Client: What is the target, and where does the binder meet it?

Consultant: It is the E3 ubiquitin-protein ligase Topors from Percomorphaceae, possibly just one domain of it. The site combines a cysteine-bearing loop with nearby helices and loops. The binder is a helical minibinder of 93 residues.

Client: Here is the target sequence: MSAIKVALQHSPKGGRHKTSKAMSAEVSPDSKCPICLDVFHNMSYLDRCLHKFCFRCILEWSKNKPECPLCKQPFRSIYHINSIYH

And here is the starting design: SLRNLLQELKQEEQQLETNLDLNEFQLKMLRRKLKRLKKSPDANSKKTRIRIRATRRKIKITRRRIKKVREDISEVKEDIRIVKALIRLQQQN

How do they fit together?

Consultant: All structures and binding outcomes here are computed, not measured. On the binder's first helix, L22, F25, Q26 and M29 face a target patch made of P34, I35, E60 and W61. Binder D21, R32 and K33 form salt bridges with target K72, E60 and D38, respectively. The second helix reaches toward the target's N-terminal stretch.

Client: How does L22V fare against the starting design, our running best?

Consultant: It is predicted to fare worse. Binder L22 rests against target I35, and with valine no reliable binding arrangement emerges. Valine is also hydrophobic, but it is shorter and less comfortable in a helix, so it may fail to fill the space.

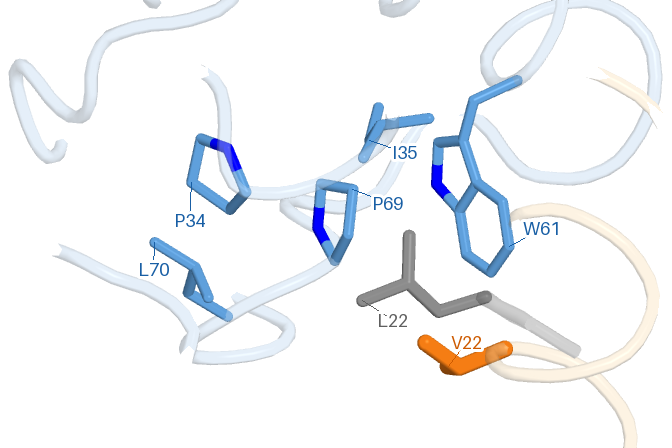
L22V near target I35, W61 and L70, with the old side chain gray, the new one orange and target residues blue. Each close-up shows one of several predicted models, with close polar atoms joined by dashes; only those that persist from model to model count as bonds in the text.

Client: Which direction does binding move with D21E?

Consultant: Nowhere; the prediction stays about flat. Binder D21 pairs with target K72. The longer glutamate keeps that salt bridge, adds one to K65 and touches W61. The binder repositions and gains contacts elsewhere, including its E12 with target R16, but without net benefit, so D21 stays.

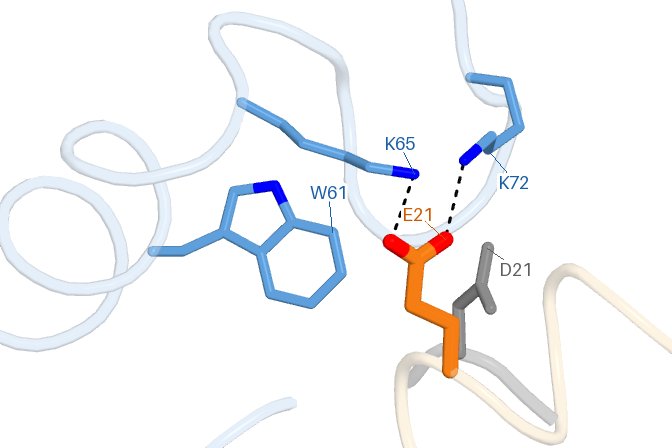
D21E with target W61, K65 and K72.

Client: Does K33R make the association less stable?

Consultant: No, predicted stability is about the same. Lysine bridges to target D38, whereas arginine only grazes it. As the binder moves, its D21 gains target K65 and its R65 loses target E26. Those changes may offset one another, or the D38 bridge may matter little.

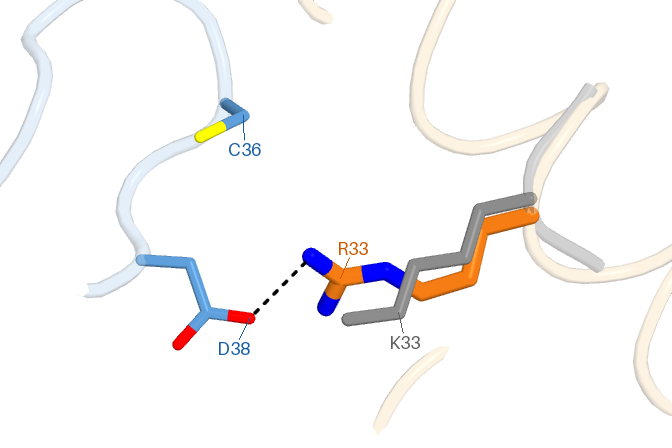
K33R beside target C36 and D38.

Client: L22T: keep or toss, binding-wise?

Consultant: Toss; predicted binding worsens. Leucine's contact with target I35 gives way to an uncertain placement of the binder. Threonine is short and branched like valine, with a polar hydroxyl as well, which again suggests a need for leucine's greasy reach.

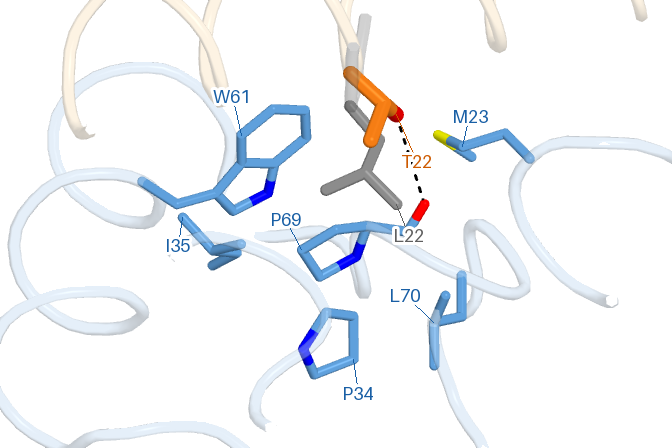
L22T with target P34, I35, W61 and L70.

Client: Does D21A retain, exceed or fall short of the running best's binding?

Consultant: It falls short in the prediction, with no dependable docking. Alanine cannot make aspartate's salt bridge to target K72. Since glutamate is tolerated, the negative charge probably matters more than the exact length.

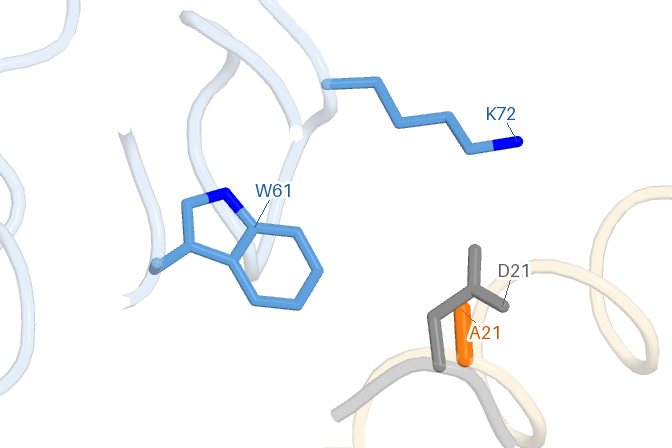
D21A near target W61 and K72.

Client: How would binding shift if the binder took on F25D?

Consultant: It is expected to weaken sharply. The binder's phenyl ring lies against target I35, E60 and W61, and the aspartate variant has no trustworthy placement. The likely cost is twofold: a broad nonpolar surface disappears, and a negative charge arrives beside E60.

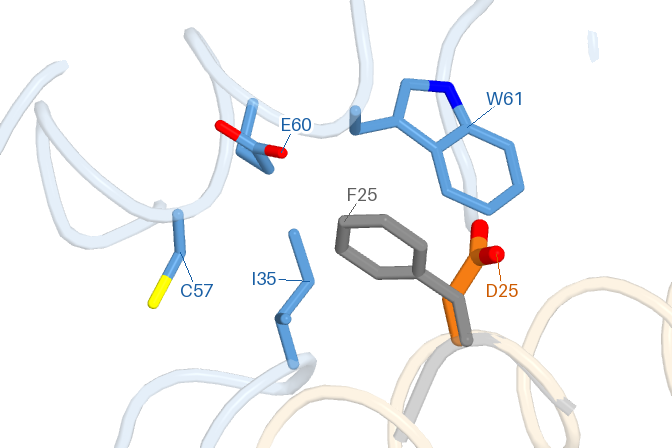
F25D laid onto the earlier design's pose, with target I35, E60 and W61.

Client: How does S74R fare?

Consultant: About equally, as modelled. Neither serine nor arginine at this second-helix position keeps steady contact with the target, so the added charge has no evident partner. Binder D21 picks up target K65, but the running best is unchanged.

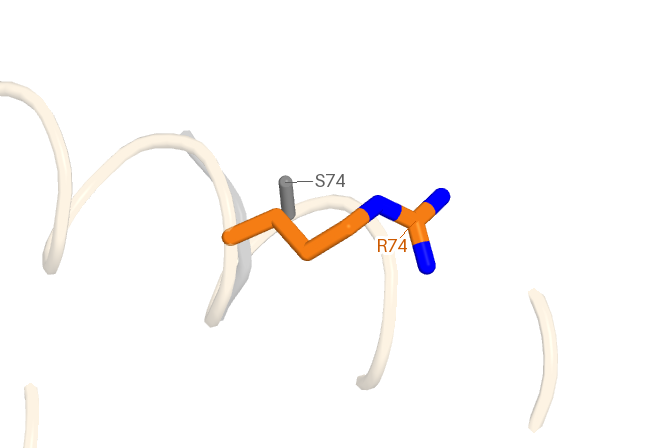
S74R, with no target residue close enough to be drawn.

Client: Which way does binding go with K33G?

Consultant: Downward, in the prediction. Glycine cannot bridge to target D38 as lysine does, and the binder finds no convincing position. Yet arginine gives up that bridge harmlessly, so glycine's tendency to loosen a helix may be the better explanation.

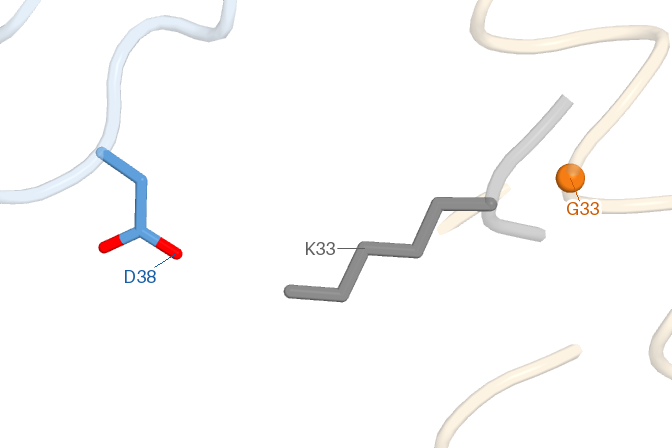
K33G near target D38.

Client: Does I82F destabilize the association?

Consultant: No, computed stability is much the same. Isoleucine, on the second helix, touches target A3 and V6; phenylalanine leans on I4 instead. The binder readjusts, and its D21 reaches target K65. One hydrophobic contact seems to substitute for another, and I82 stays.

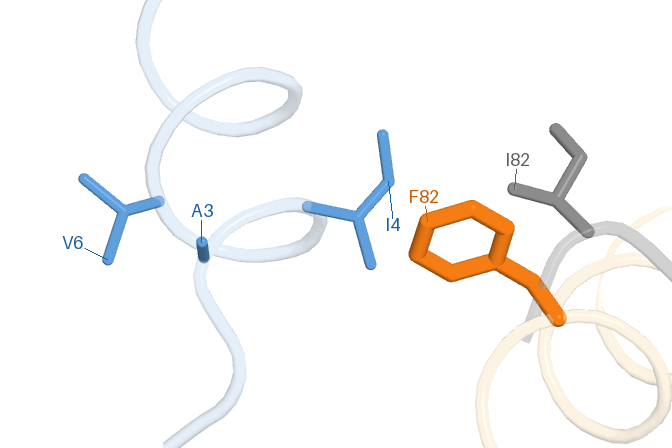
I82F with target A3, I4 and V6.

Client: L16M: keep or toss?

Consultant: Either; predicted binding is essentially unaffected, so we stay with leucine. Neither side chain on this part of the first helix engages the target consistently. The binder moves, and the bridge from its D21 to target K65 appears again without a payoff.

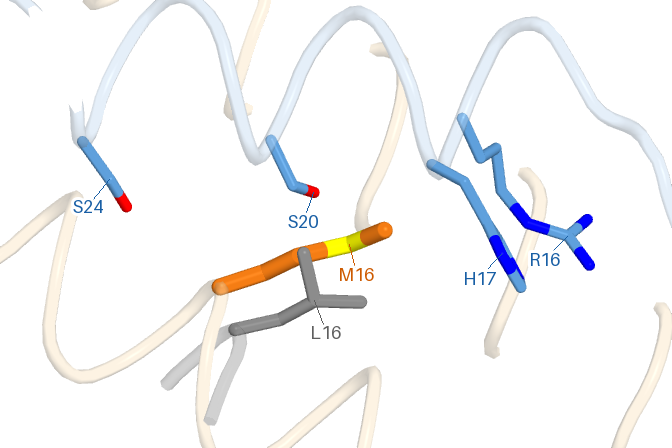
L16M near target R16, H17, S20 and S24.

Client: Does L30F retain, exceed or fall short of the running best?

Consultant: It exceeds it in predicted binding and becomes the running best. Leucine here has no steady partner, but phenylalanine reaches target C36 and L37. The binder resettles: its M29 meets target I35, its Q26 adds a hydrogen bond to the I35 backbone, and its D21 pairs with target K65. The larger ring plausibly extends the hydrophobic face along the target loop.

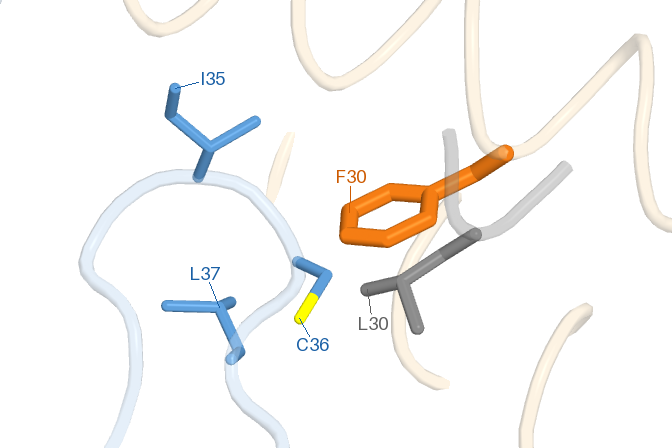
L30F with target I35, C36 and L37.

Client: With L30F carried forward, how would Q26W shift binding?

Consultant: The prediction is a steep drop. Binder Q26 hydrogen-bonds to the backbone of target P34 and I35 while nestling against I35. With tryptophan, the complex has no credible arrangement. The bulky ring probably cannot fit there or reproduce the amide's bonds.

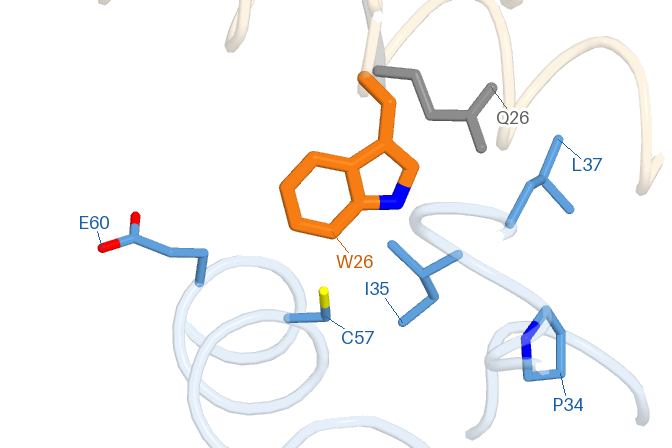
Q26W with target P34, I35 and L37.

Client: How does L9F compare with the running best?

Consultant: It is predicted to do about as well. Leucine, early in the first helix, just brushes target H10, and phenylalanine just brushes R16. Neither seems to bury enough surface to matter, so L9 remains.

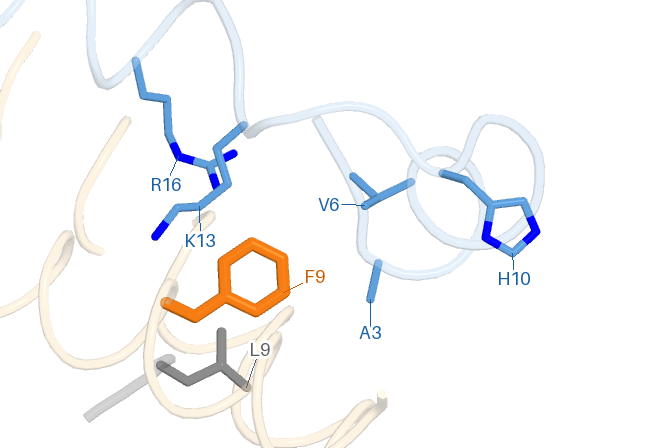
L9F near target H10 and R16.

Client: Which direction does D79Y take binding?

Consultant: Neither; it is computed to stay level. Aspartate on the second helix has no regular target partner, while tyrosine hydrogen-bonds to target S11 as the binder reorients. An exposed hydrogen bond may gain little over one to water. We keep D79.

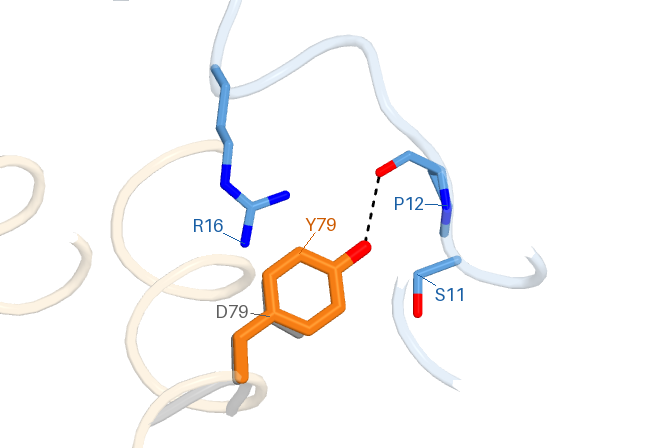
D79Y with target S11, P12 and R16, the old binder laid onto the new pose.

Client: Does Q26Y make the association less stable?

Consultant: Yes, much less stable in the prediction. Glutamine's bonds to the backbone of target P34 and I35 give way to an unresolved placement. Tyrosine can hydrogen-bond, but from the tip of a rigid ring. Together with tryptophan, it suggests that this spot needs a slim polar side chain.

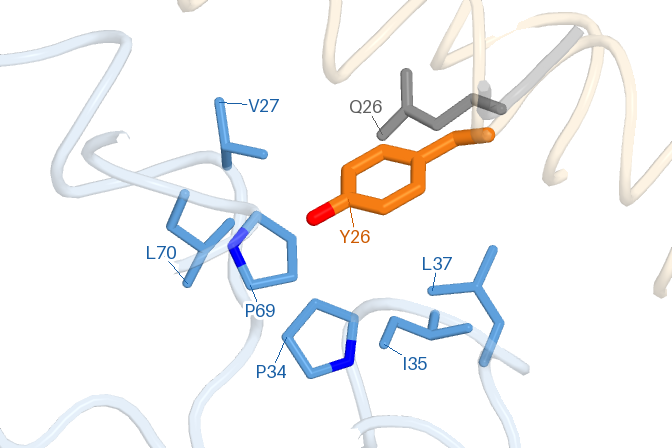
Q26Y with target P34, I35, L37 and L70.

Client: Keep or toss D79E?

Consultant: Either, since modelled binding hardly changes; the running best stands. Unlike the unengaged aspartate, glutamate touches target P12 and pairs with R16, as does binder E75. As with tyrosine, new contacts in this region bring no clear reward, perhaps because they are exposed to water.

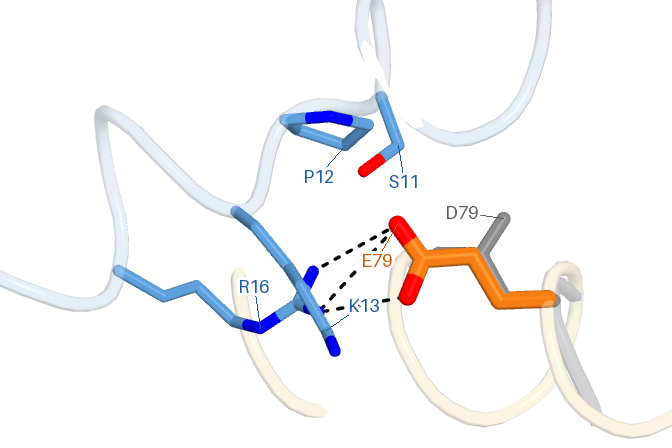
D79E with target P12 and R16, the old binder laid onto the new pose.

Client: Does L22K match, exceed or fall short of the running best?

Consultant: It falls far short in predicted binding. Where leucine sits against target I35, lysine leaves the docking in doubt. It has the length that valine and threonine lack, but presumably puts a charge into nonpolar surroundings. Both shape and hydrophobicity appear to count.

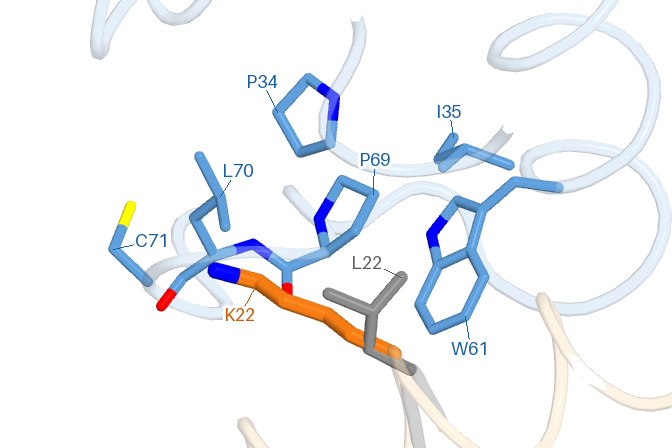
L22K laid onto the earlier design's pose, with target I35, W61 and L70.

Client: How would binding shift with I66T?

Consultant: It is predicted to strengthen greatly, making L30F/I66T the running best. Neither isoleucine nor threonine at this second-helix position holds a contact with the target. The binder does settle differently, and its Q15 gains a hydrogen bond to the backbone of target L70. The smaller, more polar residue may alter how the helices sit together, but the contacts do not explain so large a gain.

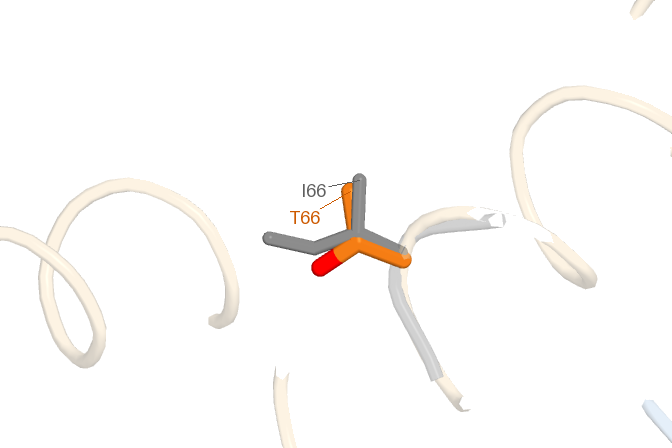
I66T, the old binder laid onto the new pose, with no target residue close enough to be drawn.

Client: And how does Q11R fare?

Consultant: About equally in the prediction, so it is not adopted. The binder's placement changes, but neither glutamine nor arginine at this first-helix position finds a lasting target partner.

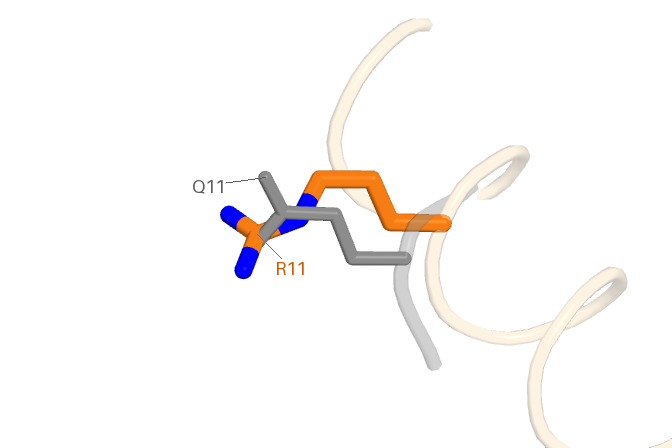
Q11R, with no target residue close enough to be drawn.

Client: Which design is best overall?

Consultant: L30F/I66T, which is predicted to bind far better than the start, with a confidently modelled interface. Its sequence is: SLRNLLQELKQEEQQLETNLDLNEFQLKMFRRKLKRLKKSPDANSKKTRIRIRATRRKIKITRRRTKKVREDISEVKEDIRIVKALIRLQQQN

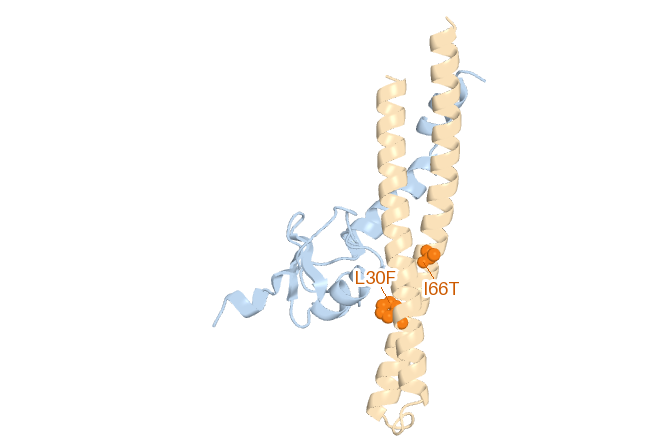
The final complex, with the target pale blue, the binder pale orange and the side chains that differ from the start as orange spheres.

Client: What does this target want from a binder?

Consultant: The predictions favor a first helix that covers the target's P34 to L37 loop and the neighboring E60 and W61. On the binder, that means leucine at 22 against target I35, a large nonpolar ring at 25, and phenylalanine at 30 against C36 and L37, with M29 alongside. Among them, glutamine at 26 bonds to the loop's backbone. An acidic residue at 21 suits the nearby target lysines, and pairs with K65 in the final model.

Threonine is favored over isoleucine at binder position 66, apparently through an indirect effect. The second helix also links binder K58 to target D38, D72 to S20 and D79 to K5, though no swap tests those particular pairings. The swaps tried at binder positions 9, 11, 16, 74, 79 and 82 make little predicted difference, even when they add contacts.

The predictions argue against short branched or charged residues at 22, aspartate at 25, bulky aromatics at 26, removing the charge at 21, and glycine at 33.